Q: The target is a cupin domain-containing protein from Pseudomonadota, possibly just one domain of it: MKITKIKLLMTAAIVTVSMVTFADNEDNSLVNLPVTKLKYFESGFGPLQAAPAYGNLANGAHGTFIKLPAGFISPAHIHSEDYHAVVISGVVANGVPGSKMEELPVGSYYFQKGGEGHISKCLSANECVLFLSQPGKFDYLPDTQTHTHTRTHQK

The starting minibinder is: NSEDDEETPLGMTRKEIIENAKKHSPRYVIMVIEQLLAMFNEENEEEVIYLIKKLLKILKKKLKEQQQ

Backbone model:
Amino acid sequence: MKITKIKLLMTAAIVTVSMVTFADNEDNSLVNLPVTKLKYFESGFGPLQAAPAYGNLANGAHGTFIKLPAGFISPAHIHSEDYHAVVISGVVANGVPGSKMEELPVGSYYFQKGGEGHISKCLSANECVLFLSQPGKFDYLPDTQTHTHTRTHQK
Amino acid sequence: NSEDDEETPLGMTRKEIIENAKKHSPRYVIMVIEQLLAMFNEENEEEVIYLIKKLLKILKKKLKEQQQ
Repeated sequence: MKITKIKLLMTAAIVTVSMVTFADNEDNSLVNLPVTKLKYFESGFGPLQAAPAYGNLANGAHGTFIKLPAGFISPAHIHSEDYHAVVISGVVANGVPGSKMEELPVGSYYFQKGGEGHISKCLSANECVLFLSQPGKFDYLPDTQTHTHTRTHQK
Repeated sequence: NSEDDEETPLGMTRKEIIENAKKHSPRYVIMVIEQLLAMFNEENEEEVIYLIKKLLKILKKKLKEQQQ
């Protein structure tokens, strides 16, 4: 009956999930990762998706592919750690809030210093993909210190 | 409207915030609301409250559309 069908479906889903075990290939001798084997997951930071290449963005040094939806614009924010980025697809911009930002097509590189406020954008009609290399964990913190809001003048 | 072009605590104009919230997912809208709450202070409280009210309306509309 309906309950029996629900139990059978849930059992099949459980078995399917159990068969998707992560093989740890931390040999580090040689790593080849074709684009078709990238495993994107919800990053927990808005609509951003992440796929690991090495390490784990949640806890230490990592190299990670980040997807930004087409037309994405972040709030002004900071990261605790420096990162280096290469544009894999789309057109990206990254810069100080309120500044004129250079457009970064595929093949472009940029460096973002940790603790400095910035906005990241996906300017293209297609989603953007970045490869991030970061010596520490990835986080996403409010920018309470950049002078993009009106300076603290006393009136 | 010059008020819509005014910079907000998020480094985006009001217009940019609202237009992007309409275009993007509920996860995007939630991220923007969370950032506004994190930026809340005595100097920006009116602006933050105004934006959160607008964003919640947009979020509720998006969630209703997902229930179809």

A: Nothing here is measured in a lab; every structure and every outcome comes from a computational prediction.

Q: The first design is V32A/Q35E, in the binder's second helix. V32 grazes target P75, while Q35 rests against target P75, Y140 and P142. Does the pair strengthen or weaken the predicted complex?

A: It weakens it greatly, leaving no reliable binding arrangement. A charge beside those rings may be costly, and alanine may leave the helix less well packed, but the effects can't be separated.

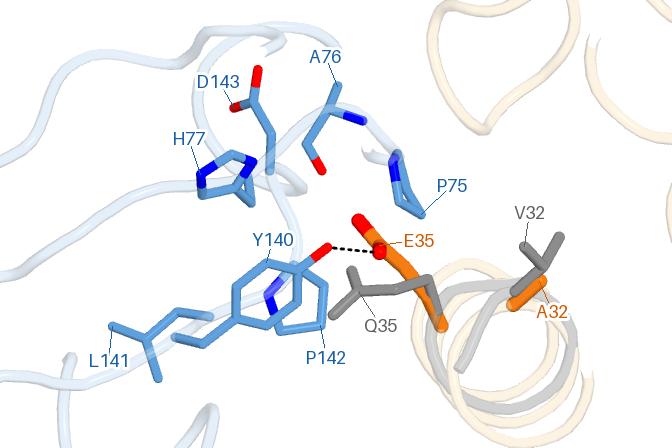
V32A/Q35E near target P75, Y140 and P142, with old side chains in gray, new ones in orange and target residues in blue. The close-ups each come from a single predicted structure, whose polar contacts are dashed; the text goes by what most predictions agree on, which may be fewer bonds.

Q: In a binder loop, L10 contacts target P75 and shares a backbone hydrogen bond with target A76; G11 brushes target A76, P97 and I119. Which way does predicted binding move with L10P/G11Q?

A: Sharply downward, with no dependable placement. Proline has no backbone NH to donate, and glutamine disfavors some turns that glycine allows, so either could disturb the loop's pairing with A76.

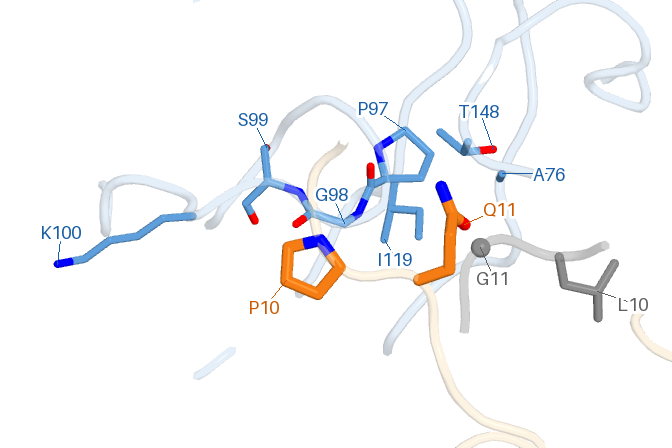
L10P/G11Q with target A76, P97 and I119.

Q: Binder H24, in a loop, touches target G71 and hydrogen-bonds to its backbone. M31, in the second helix, nestles among target G46, P47, F72, P75 and Y140. Would H24Y/M31Y be a stronger or weaker binder?

A: Much weaker, by prediction, and its position is uncertain. A rigid tyrosine may not fit the hollow that flexible methionine fills, though H24Y could also contribute.

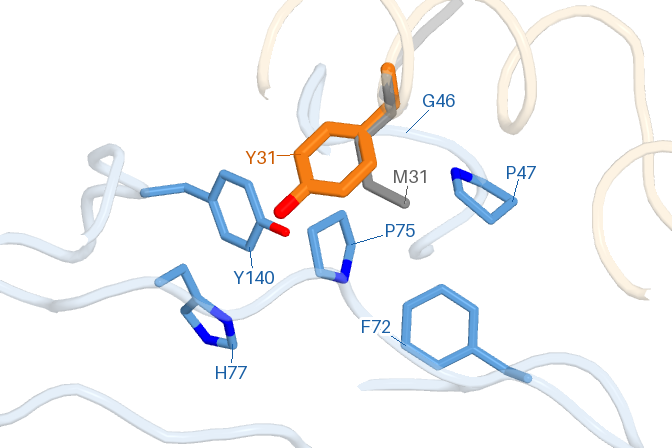
M31Y among target G46, P47, F72, P75 and Y140.

Q: Binder loop residue S25 skims target P47. Y28, in the second helix, lies against target P47 and F72 and hydrogen-bonds to the backbone of target I73. Does S25I/Y28F make a weaker binder?

A: Yes, a far weaker one is predicted, without a settled pose. Phenylalanine lacks the hydroxyl that presumably makes that bond, and isoleucine may crowd the loop.

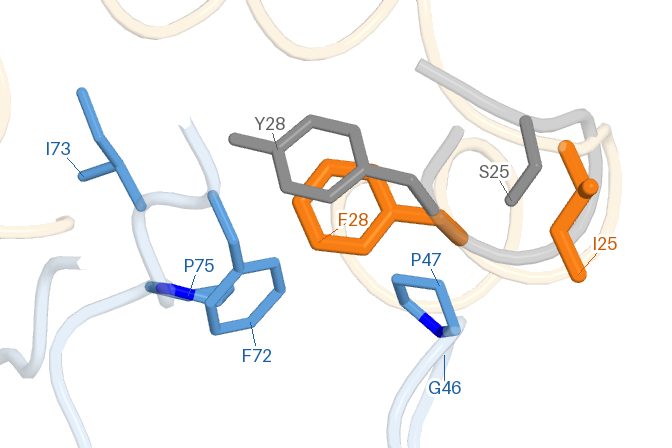
S25I/Y28F beside target P47, F72 and I73.

Q: Binder H24 sits against target G71, and A38, in the second helix, against target P142. Does H24Y/A38Y improve binding?

A: No, predicted binding is much worse, and no trustworthy complex emerges. Both replacements add a large ring, plausibly where the partners are too close to admit one.

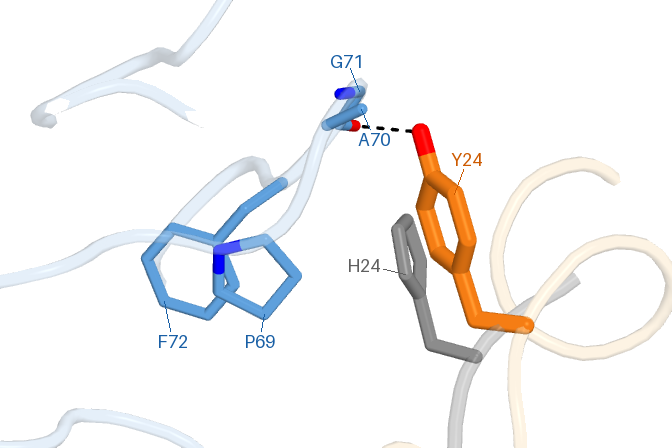
H24Y near target A70, G71 and F72.

Q: What is the outcome of H24N/Q35M, changing the binder residues that meet target G71 and target P75, Y140 and P142, respectively?

A: No meaningful shift in predicted binding. N24 has no lasting target contact, while M35 keeps glutamine's partners and adds target H77 and L141. Binder R27 also reaches target P47. A gain at 35 might offset a loss at 24, or both might be minor. The starting sequence remains the working design.

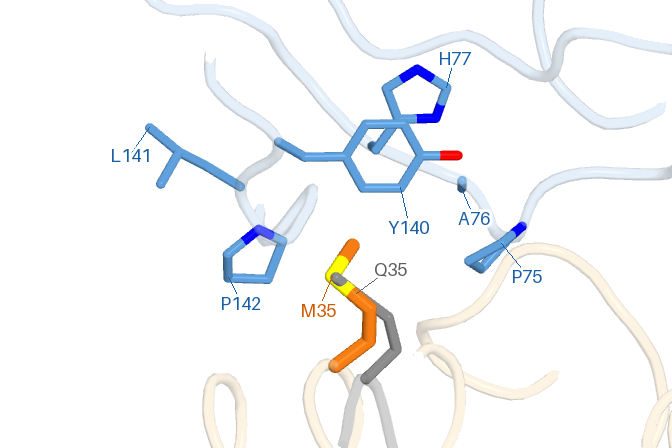
Q35M beside target P75, H77, Y140, L141 and P142.

Q: Binder G11 lightly touches target A76, P97 and I119, and M31 fills the hollow by target F72. Does G11V/M31Q strengthen or weaken the complex?

A: It greatly weakens the modelled complex, whose arrangement becomes unclear. Glutamine is about methionine's size but would bury a polar amide; branched valine could also strain the loop.

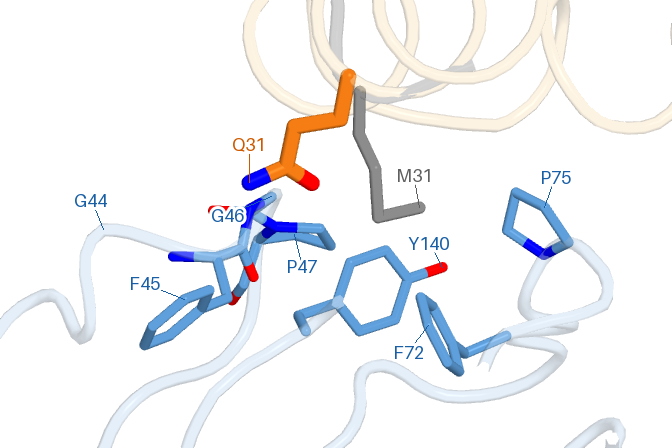
M31Q with target G46, P47, F72, P75 and Y140.

Q: M31R/A38F changes the same hollow-filling binder residue and the alanine against target P142. In which direction does binding go?

A: Steeply downward in the prediction, with no credible docking. Arginine would put a charge among nonpolar groups, and phenylalanine may be too big at 38, as tyrosine may have been.

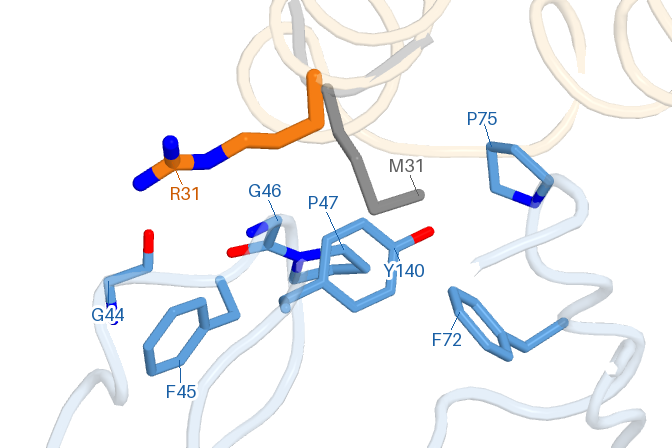
M31R among target P47, F72, P75 and Y140.

Q: Binder Y28 and M31 both lean on target P47 and F72, and Y28 bonds to target I73. Would you call Y28F/M31P stronger or weaker?

A: Far weaker, as computed, with no well-defined complex. Besides removing the hydroxyl, it introduces a proline that probably distorts the helix and leaves the hollow underfilled.

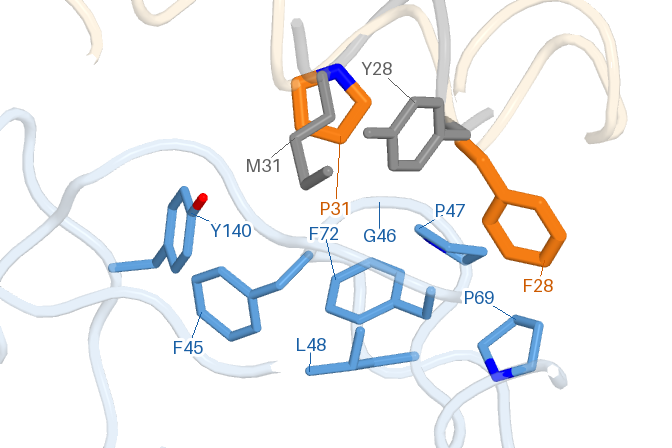
Y28F/M31P near target G46, P47, F72 and Y140.

Q: In the binder's first helix, N20 touches target I73. In the second, R27 contacts target G46 and forms a salt bridge with target E42. Does N20Q/R27L make a weaker binder?

A: No, it is predicted to be stronger, and becomes the working design. Q20 hydrogen-bonds to the backbone of target G71 and I73 and lies against F72 and I73. L27 keeps only G46. Binder H24 gives up its bond to G71 and gains contact with F72. Glutamine's extra reach probably helps it meet the exposed backbone, though neither replacement is tested alone. The salt bridge appears dispensable in this combination.

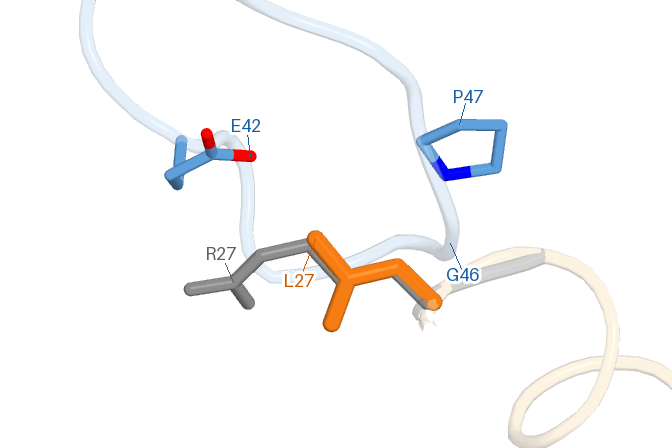
R27L beside target E42, G46 and P47.

Q: Neither L37, in the binder's second helix, nor the binder's own E42, in the following loop, touches the target consistently. Does L37F/E42T improve binding?

A: No, predicted binding is worse. The new residues also make no lasting contact, and binder M39 loses its touch on target D143. The contacts offer no clear explanation.

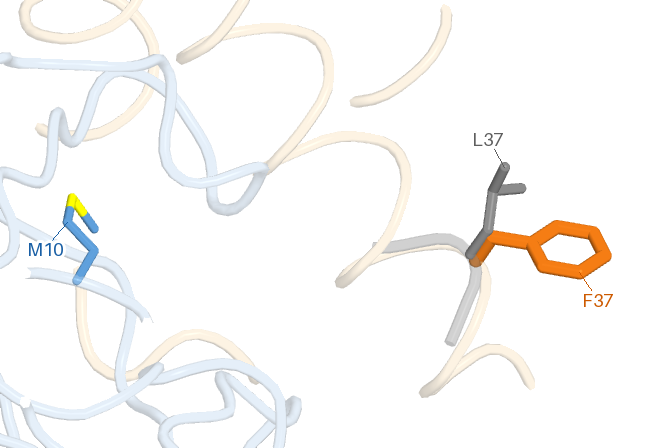
L37F with target M10.

Q: Binder loop residue D4 has no regular target partner, while M31 sits among target G46, P47, F72, P75 and Y140. What comes of D4K/M31K?

A: A large predicted reduction, with no reliable pose. Since D4 lies outside the interface, burying lysine's charge at 31 is the likelier cause.

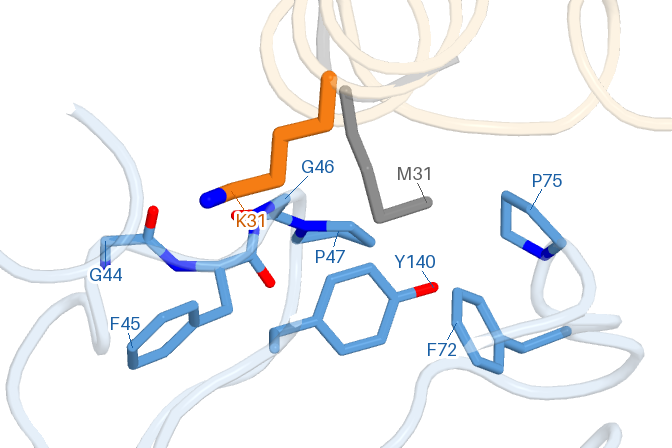
M31K among target G46, P47, F72, P75 and Y140.

Q: Binder S25 just reaches target P47, and L37 has no stable contact. Does S25T/L37E strengthen or weaken the complex?

A: Neither, according to the prediction, so it isn't kept. T25 still grazes P47 and E37 stays uninvolved, which may explain the tolerance. Binder Q35 gains hydrogen bonds to target Y140 and the A76 backbone, and M39 loses target D143, with no net benefit.

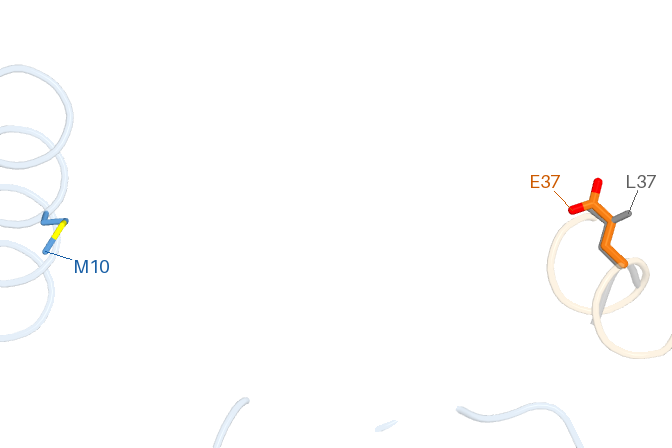
L37E with target M10.

Q: Binder E3, in the opening loop, and E45, in the third helix, make no sustained target contact. Which way does binding move with E3A/E45L?

A: Predicted binding holds level, and the working design stands. Both positions remain outside the interface. Binder M39 again loses target D143, suggesting that this contact matters little.

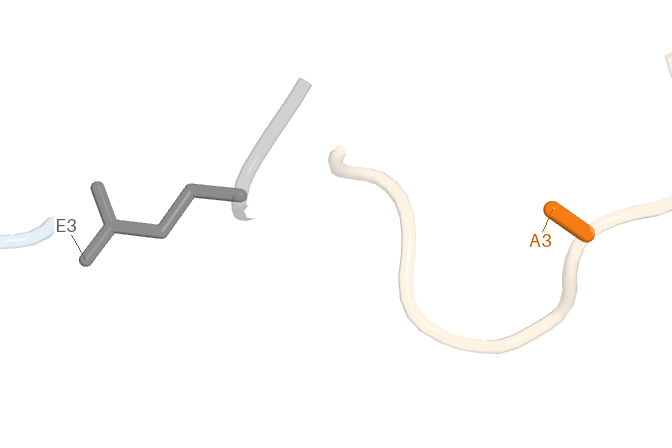
E3A, with no target residue close enough to draw.

Q: K23, in the binder's first helix, brushes target A70 and G71; loop residue F40 has no steady partner. Would K23H/F40Y be stronger or weaker?

A: Comparable, by prediction, and it isn't carried forward. H23 skims only A70 and Y40 makes no lasting contact, so both are probably too peripheral to count for much.

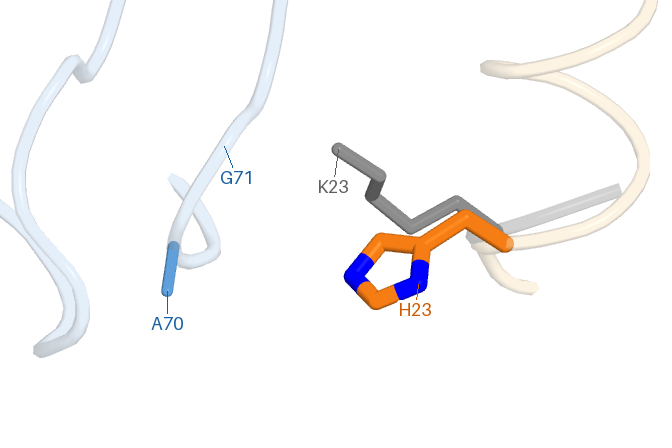
K23H beside target A70 and G71.

Q: Binder E3 is clear of the interface, while L10 contacts target P75 and pairs with the backbone of target A76. Does E3M/L10F make a weaker binder?

A: Yes, weaker in the prediction. M3 stays clear and F10 keeps both interactions. Binder Q35 gains hydrogen bonds to target A76 and Y140, and M39 loses target D143, as in the neutral S25T/L37E design. The ring may fit less comfortably than leucine, but the contacts don't show why.

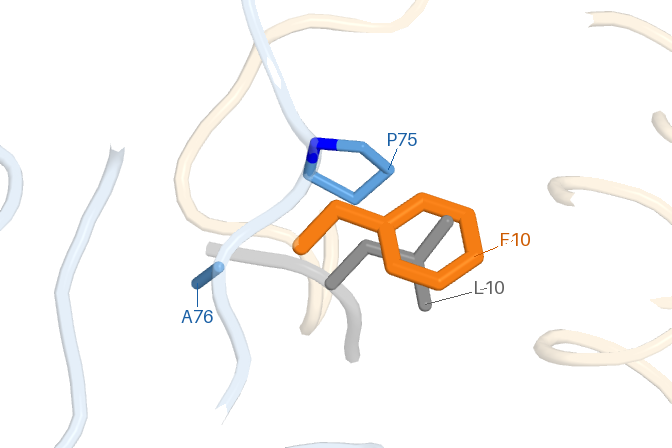
L10F beside target P75 and A76.

Q: In the binder's second helix, Q35 rests on target P75, Y140 and P142, and M39 on target P142, D143 and T144. Does Q35F/M39V improve binding?

A: Yes, predicted binding goes up, and this becomes the working design. F35 keeps glutamine's partners and adds target H77 and L141, while V39 only grazes D143 and T144. A flat, nonpolar ring plausibly suits this patch of prolines and aromatics. Methionine reached the same residues without an overall gain, so shape may matter, as may the accompanying replacements.

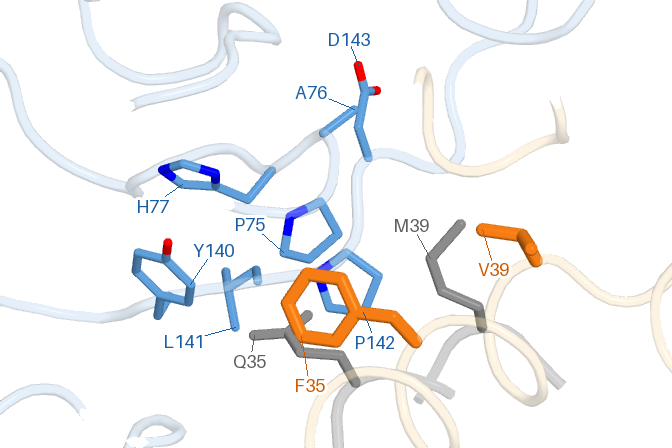
Q35F/M39V near target P75, H77, Y140, L141, P142 and D143.

Q: The binder's loop residues E42 and E43 have no persistent target contact. What is the outcome of E42D/E43D?

A: No appreciable change is predicted, so it isn't adopted. The aspartates keep the charge and likewise stay off the target.

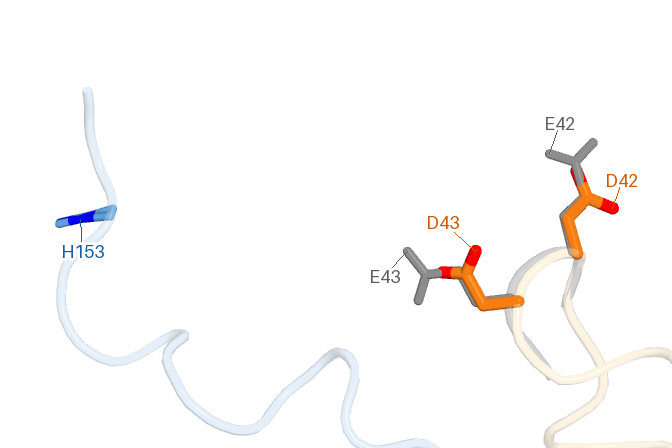
E42D/E43D with target H153.

Q: Binder loop residue P9 has no steady contact, and F35 covers target P75, H77, Y140, L141 and P142. Does P9H/F35E strengthen or weaken the complex?

A: It weakens the predicted complex. H9 touches target H147 and makes a hydrogen bond to it through the backbone. E35 keeps P75 and P142 and hydrogen-bonds to Y140, but loses H77 and L141. The new bonds probably don't repay the lost nonpolar packing, consistent with the earlier design containing E35.

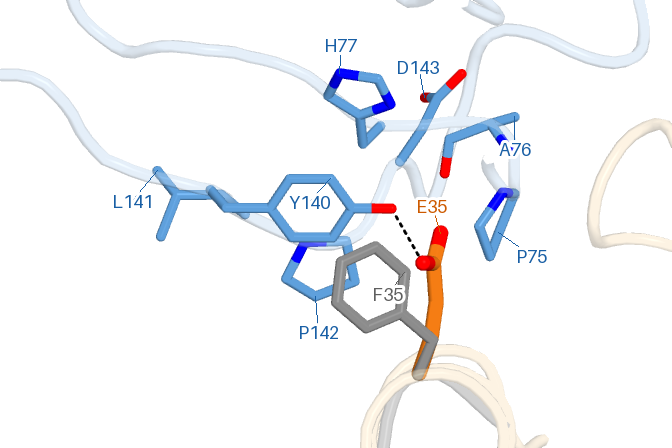
F35E beside target P75, H77, Y140, L141 and P142.

Q: Which design is best overall?

A: The one carrying N20Q/R27L/Q35F/M39V, with a confidently modelled interface and far better predicted binding than the start: NSEDDEETPLGMTRKEIIEQAKKHSPLYVIMVIEFLLAVFNEENEEEVIYLIKKLLKILKKKLKEQQQ

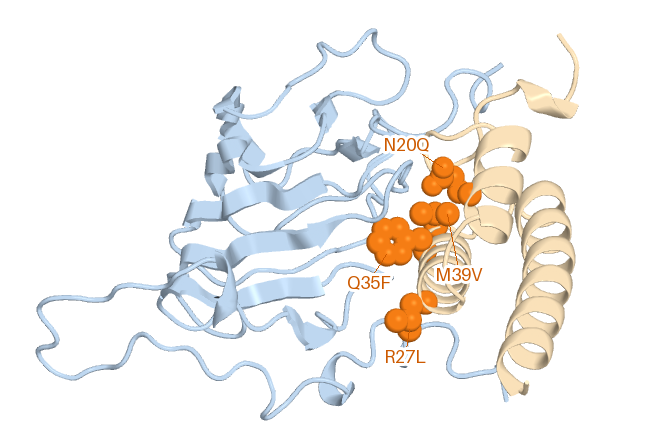
The whole final complex, with the target pale blue, the binder pale orange and side chains that differ from the start as orange spheres.

Q: What does this target want from a binder?

A: The predictions favor nonpolar packing on the target's loops, edged by hydrogen bonds to their backbone. Because replacements come in pairs, each single preference is an inference.

At the center, they favor a flexible, nonpolar methionine at binder position 31, among target G46, P47, F72, P75 and Y140. Every design with an aromatic, polar, charged or proline residue there fares far worse. Alongside, they favor phenylalanine at 35, spanning target P75, H77 and Y140 through P142, and a small alanine at 38 against P142.

For hydrogen bonds, they favor glutamine at binder position 20, reaching target G71 and I73, tyrosine at 28, also reaching I73, and the L10–G11 loop, whose leucine pairs with target A76. Binder M12, H24 and L27 complete the packing, against target I73 and P75, F72, and G46, respectively.

The predictions argue against charge at binder positions 31 and 35, large rings at 10, 24 and 38, proline at 10, replacing G11 and removing the Y28 hydroxyl. Changes away from the interface bring no predicted gain, and extra hydrogen bonds alone don't guarantee one.